# Side-chain substitutions in a minibinder against a Paracoccaceae GFA family protein

Target, a GFA family protein from Paracoccaceae: MSETTGHCLCGQIRWAFDGPRLWQKYCHCESCRRNCAAPVTAFVAVPVKQFRWIRREPAFYESSPGVVRRFCPTCGTPVAYSWEGLPEEIHVYATGLTDPHDFVPEAHDFWNERLAWLPLADDLPKETA

Starting binder, 63 residues: GESRRERLERELRYYEEQKERVIKEARRHVHGLGRSAKMKKLAAELKVLRRIIKRIREELEAI

The two are predicted to dock like this:
Amino acid sequence: MSETTGHCLCGQIRWAFDGPRLWQKYCHCESCRRNCAAPVTAFVAVPVKQFRWIRREPAFYESSPGVVRRFCPTCGTPVAYSWEGLPEEIHVYATGLTDPHDFVPEAHDFWNERLAWLPLADDLPKETA
Amino acid sequence: GESRRERLERELRYYEEQKERVIKEARRHVHGLGRSAKMKKLAAELKVLRRIIKRIREELEAI
């Protein structure tokens, strides 16, 4: 069974997971844009039981009660999102995968918050919040 | 009629189905937490549902 891996910019924070992904989606929300300094983010949701940090755990910031945004303390790369209300899943970024093309998005979340200067024209469902 | 075990098992299925519906809805909004009254409501619903399910599972184990 092959593992999927990813890492931060400097390589000090690494992760691995195996098995099926829970879901894969884009997010256009303002919080994700500010956290990642990007016009849109791409998430891969993974069961916590099939996920591990390799060697070193990231630093974290609690941005709201029970919401934890993890990042590399050396290079600042955002690496994961989690929420205590969904304790069985952790969300990593497709852009942090060792193979960043290994990403099959299913939908766009928070489409109503998208930045109009980045036009996207795929046929995926576009959900509003 | 329905035995105590059968009633508890039926209630467990009902609340687990409700929890799954709330989880699916929460997944659509999870990254916008802290900015939405809807997300506060969903979080509270999940907390209540998990508490009910835990209690029912404990009662079933005690039979």

The binder's two helices and their connecting loop meet a site formed by target strands and loops. Binder H31 lies among target W23, C27, C32, F43, Y81 and H91, while the helices flank target W83 and L86. All structures and binding outcomes here come from computation rather than experiment. Each design modifies the baseline, the best binder so far, and substitutions always refer to binder residues.

## Design 1: V30A and G32Q

The predicted effect of V30A with G32Q is unfavorable for binding. In the baseline loop, V30 rests against target Y81, W83, L86 and H91, and G32 grazes target C29 and F110. The variant cannot be placed reliably, and neither substitution can be singled out.

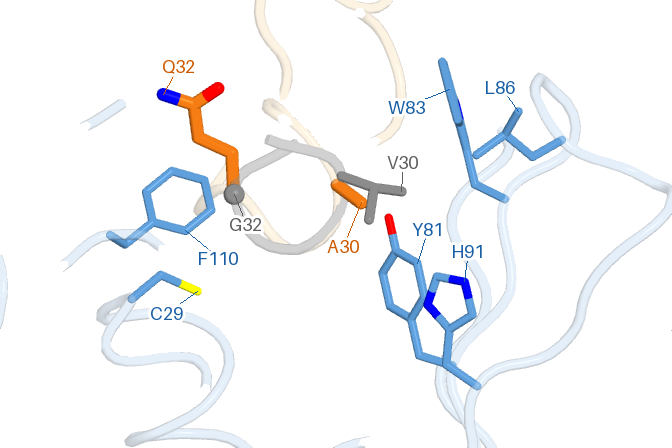
V30A and G32Q near target C29, Y81, W83, L86, H91 and F110, with old side chains gray, new ones orange and target residues blue. Only one of the repeated predictions is pictured each time, with dashes for its possible hydrogen bonds; only those that persist from model to model count as bonds in the text.

## Design 2: I23A and G32N

The model suggests that I23A with G32N lowers affinity. Alanine shortens the helix 1 side chain that touches target L86, while asparagine adds a polar group to the loop. Either could matter, but no dependable complex emerges.

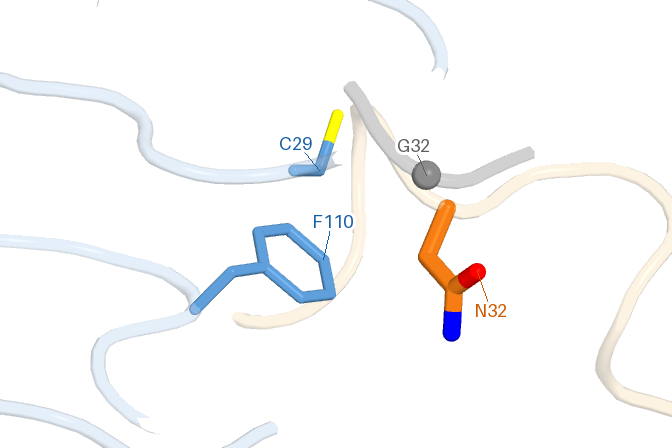
G32N with target C29 and F110.

## Design 3: R28Y and G34N

Following R28Y and G34N, the binder is expected to bind less tightly. R28 in helix 1 only skirts target D109, F110, E127 and T128, and loop residue G34 brushes target S64. Losing a charge near acidic residues or a flexible glycine may contribute, although the new binding mode is uncertain.

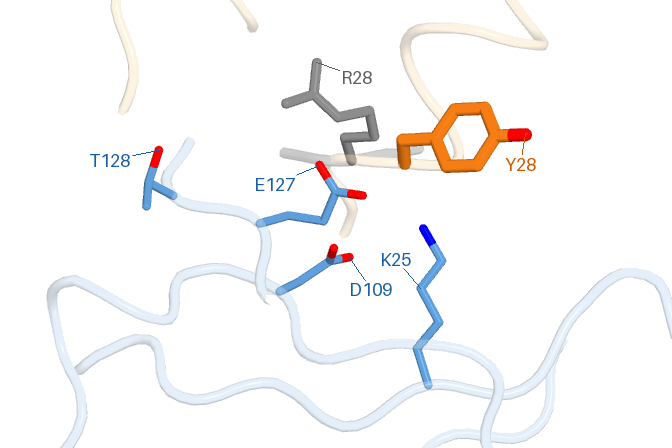
R28Y with target K25, D109, E127 and T128.

## Design 4: R28K and H29Y

R28K with H29Y is computed to be roughly neutral for binding. Lysine keeps the charge and stays peripheral, and tyrosine meets target A129 as histidine did. Binder V30 loses its packing against target Y81. The starting sequence remains the baseline.

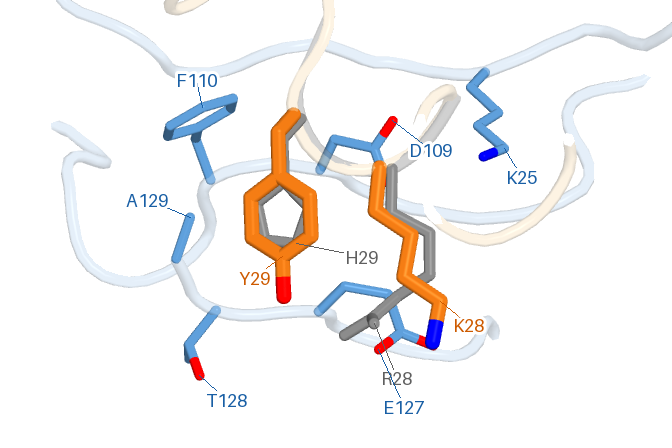
R28K and H29Y with target K25, D109, F110, E127, T128 and A129.

## Design 5: R50L

Modelling indicates that R50L leaves affinity lower than before. In helix 2, R50 hydrogen-bonds to the target G85 backbone and leans on target P87. Leucine's side chain cannot donate that bond, which may matter in this baseline, though the variant's placement is unresolved.

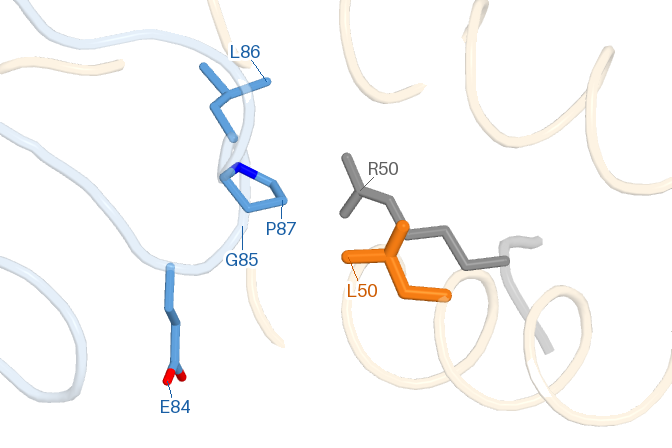
R50L with target E84, G85, L86 and P87.

## Design 6: I23F and G32L

With I23F and G32L, predicted binding is much weaker. Both add bulk, the first beside target L86 and the second near target C29 and F110. Crowding is plausible, but there is no trustworthy structure to confirm it.

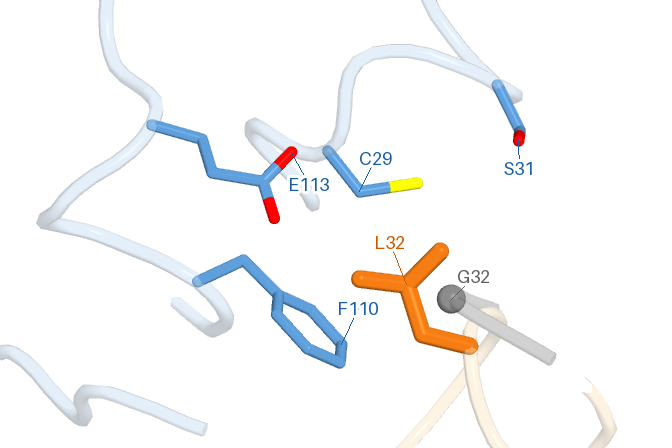
G32L with target C29, S31, F110 and E113.

## Design 7: G32P, L33D and M39R

The predicted effect of G32P, L33D and M39R is favorable for binding. P32 settles against target C29 and F110, which glycine only grazed. D33 trades leucine's contacts with target V67 and W83 for hydrogen bonds to target S31, S63 and S64 and a salt bridge to target R69. In helix 2, R39 keeps methionine's contact with target W83 and adds a hydrogen bond to target S64.

Binder R50 also gains a salt bridge to target E88, while binder V30 and H31 lose target L86 and W23, respectively. Proline may stiffen the loop and the charged groups seem suited to this serine-rich patch, but their shares are not separable. This becomes the baseline.

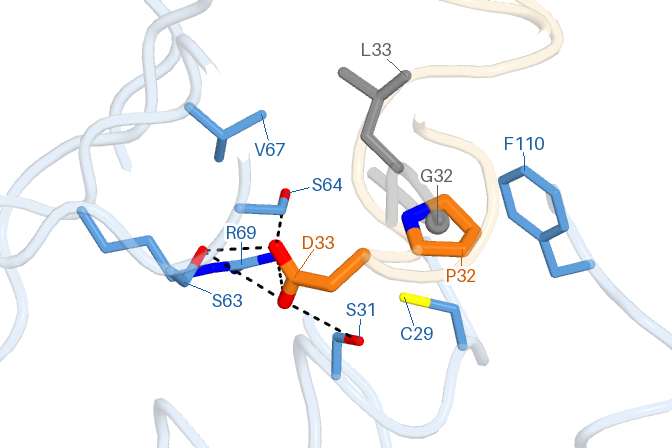
L33D and G32P with target C29, S31, S63, S64, V67, R69 and F110.

## Design 8: A26H

The model suggests that A26H lowers affinity sharply. Both old and new helix 1 residues touch target W83 and L86, so the contacts do not explain the loss. A polar ring may fit poorly where a methyl group suffices.

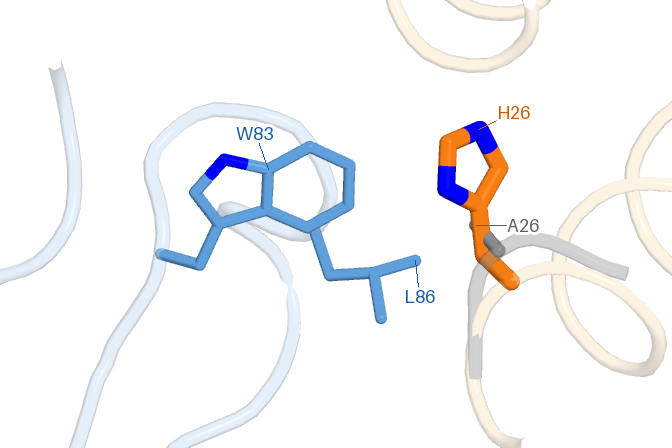
A26H with target W83 and L86.

## Design 9: I23T and H31N

Following I23T and H31N, the binder is expected to bind less tightly. T23 scarcely reaches target L86. N31 preserves histidine's hydrogen bonds to target R69, Y81 and H91 but loses target C27. Despite new contacts from binder K19 and V30, binder D33 loses a hydrogen bond to target S31, and the bridge from binder R50 to target E88 breaks. Poorer packing at either substituted position could contribute.

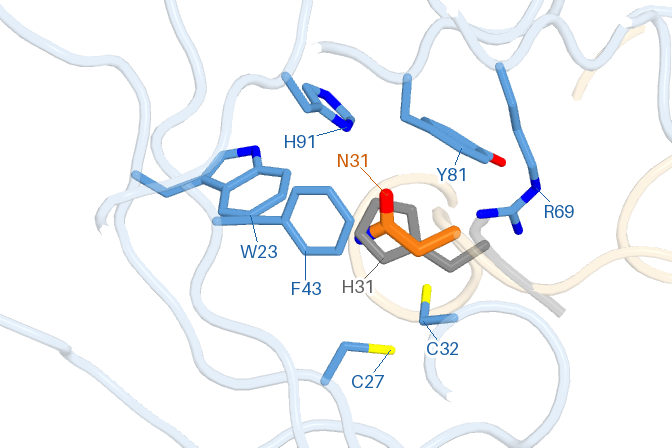
H31N with target W23, C27, C32, F43, R69, Y81 and H91.

## Design 10: D33H and A43V

D33H with A43V is computed to be strongly unfavorable for binding. Histidine removes the negative charge facing target R69 and the serines, and valine adds a branched side chain to helix 2 beside target W83. With no reliable complex, both remain possible causes.

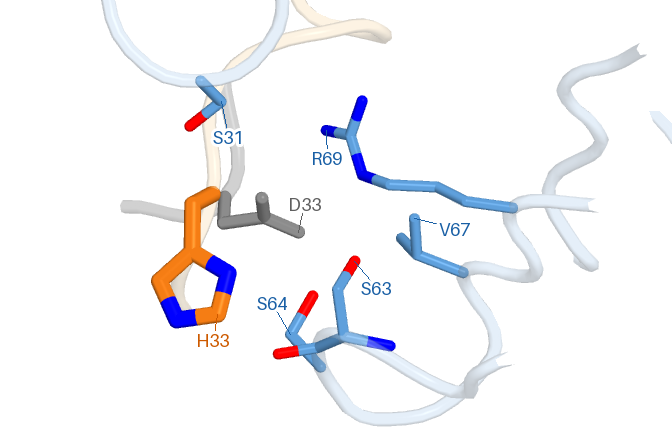
D33H with target S31, S63, S64, V67 and R69.

## Design 11: S36M and L46M

Modelling indicates that S36M with L46M leaves affinity much higher than before. In helix 2, M36 touches target P65 as serine did, while M46 reaches target P87, where leucine only brushed target G85 and L86. Flexible, nonpolar methionines may fit these prolines well, although neither is tested alone.

Binder K19 gains a salt bridge to target E88, and binder R27 and V30 gain contact with target L86. Binder A43 leaves target W83, and binder R50 loses its bond to the target G85 backbone. Both methionines join the baseline.

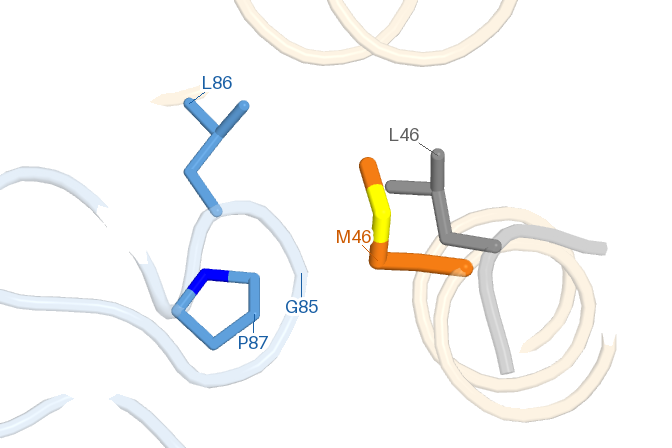
L46M with target G85, L86 and P87.

## Design 12: R39L

With R39L, predicted binding is weaker. Leucine retains contact with target W83 but gives up the hydrogen bond to target S64, suggesting that arginine's polar tip matters. Neighboring contacts also shift, and the bridge from binder K19 to target E88 disappears.

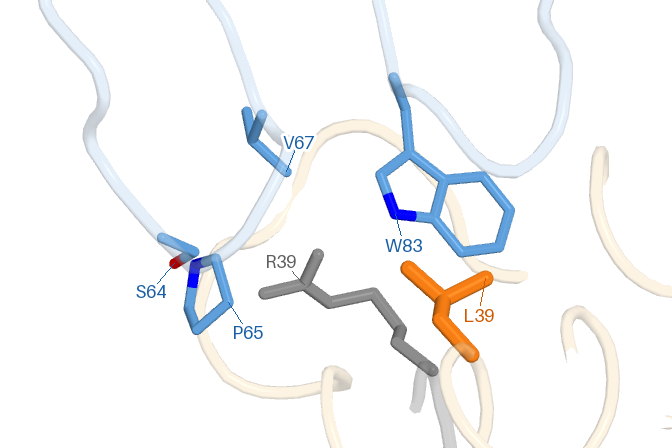
R39L with target S64, P65, V67 and W83.

## Design 13: E17A, H31S and L49Y

The predicted effect of E17A, H31S and L49Y is strongly unfavorable, and the variant has no convincing placement. Helix residues E17 and L49 have no lasting target contacts, whereas H31 nestles among target C27, C32, F43 and Y81. Underfilling that pocket is the likeliest cause, though the helix changes could affect folding.

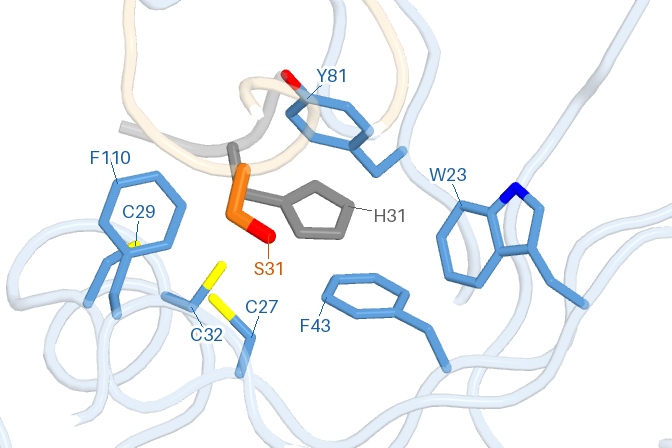
H31S with target W23, C27, C29, C32, F43, Y81 and F110.

## Design 14: R35Y

The model suggests that R35Y greatly reduces affinity. Either loop residue only skims target F110 and A129, so local contacts offer little explanation. Binder H31 gains target W23, but binder R27 and V30 lose target L86 and binder A43 loses target E84, hinting at a wider shift.

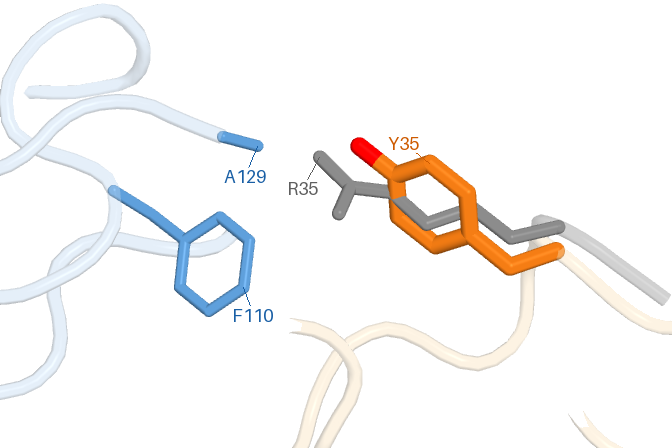
R35Y with target F110 and A129.

## Design 15: V30A

Following V30A alone, the binder is expected to bind more tightly. Alanine keeps target W83 but gives up valine's packing with target Y81, L86 and H91, so the contacts do not explain the gain. A smaller residue may let the remodelled loop sit more comfortably. Design 1 differs both in baseline and in carrying G32Q. A30 is carried forward.

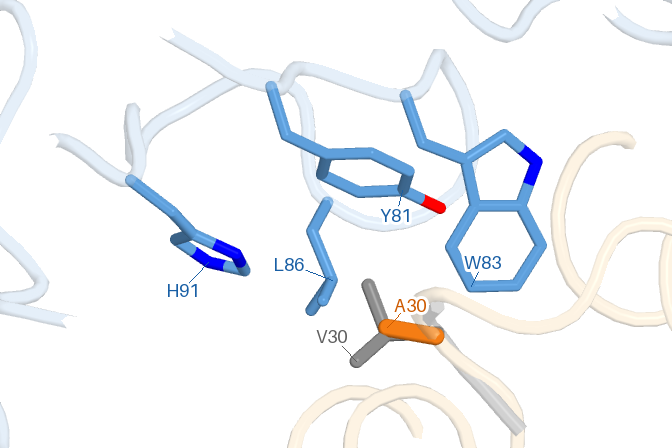
V30A with target Y81, W83, L86 and H91.

## Design 16: R50L

R50L is now computed to be about neutral for binding. Leucine loses the salt bridge to target E88 and only grazes that residue and target P87. Unlike in design 5, the baseline already lacks the bond to target G85, and its other contacts may compensate. The baseline retains R50.

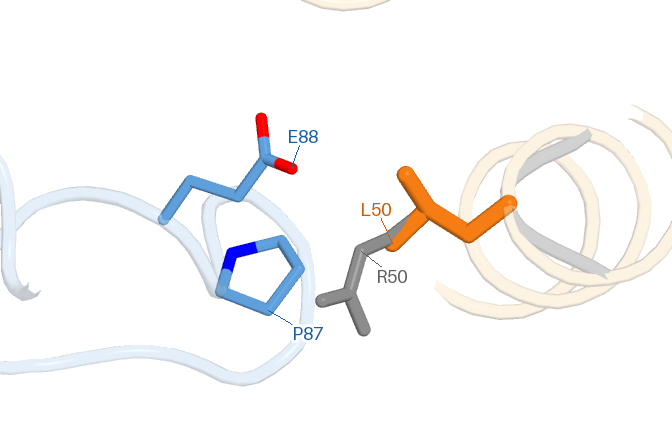
R50L with target P87 and E88.

## Design 17: R39Q and L42K

Modelling indicates that R39Q with L42K leaves affinity far lower. Both original helix 2 residues lie against target W83. Glutamine may not reach target S64, and lysine puts a charge in place of a nonpolar contact, but the complex is too uncertain to tell which matters.

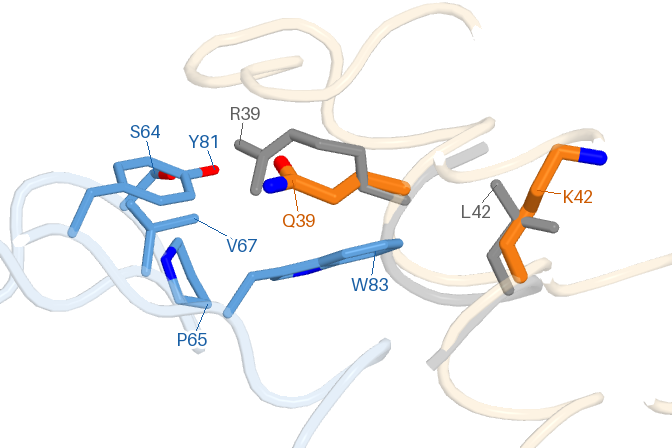
R39Q and L42K with target S64, P65, V67, Y81 and W83.

## Design 18: D33Q and A43F

With D33Q and A43F, predicted binding is much weaker. Q33 still hydrogen-bonds to target S31 and S63 but loses target S64 and the salt bridge to target R69. Binder F43 extends alanine's contact with target E84 to target G85. Binder A30 shifts from target W83 to Y81, and binder H31 loses its backbone bond to target Y81 and its packing with target H91. As in design 10, lost charge and added bulk are confounded.

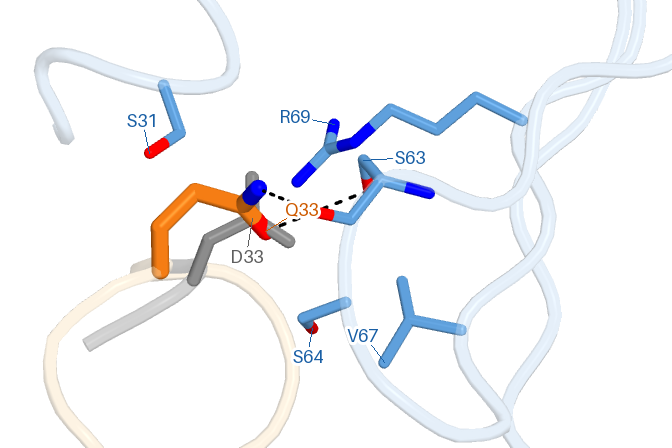
D33Q with target S31, S63, S64, V67 and R69.

## Final design

Design 15 is best overall, carrying V30A, G32P, L33D, S36M, M39R and L46M. It is predicted to bind far better than the starting binder, with a confidently modelled interface.

Final sequence: GESRRERLERELRYYEEQKERVIKEARRHAHPDGRMAKRKKLAAEMKVLRRIIKRIREELEAI

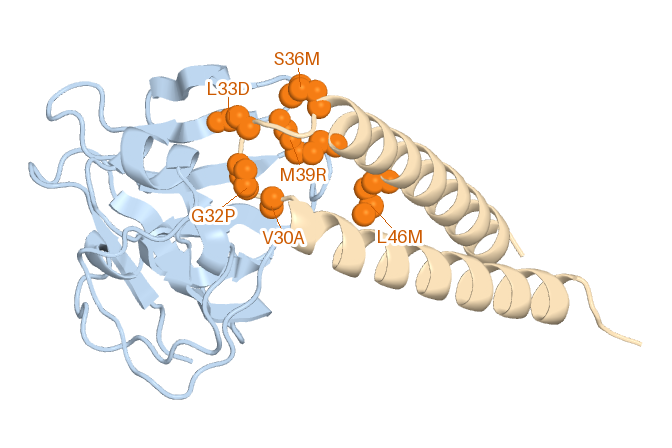
The final complex, with the target pale blue, the binder pale orange and side chains that differ from the start as orange spheres.

## What the target wants from a binder

The predictions favor a loop with a small A30, H31 filling the pocket around target Y81 and H91, P32 against target C29 and F110, and an acidic D33 facing target R69 and the serines. They also favor nonpolar binder residues I23, A26 and L42 around target W83 and L86, binder R39 spanning target W83 and S64, and binder M36 and M46 against target P65 and P87. Binder K19, R27 and R50 pair with target E88 and E89, although R50 appears replaceable in the final design.

Single substitutions argue against histidine at binder position 26, tyrosine at 35 and leucine at 39. Combined substitutions suggest, less certainly, avoiding smaller residues at 31, glutamine, asparagine or leucine at 32, loss of charge at 33, lysine at 42 and added bulk at 43.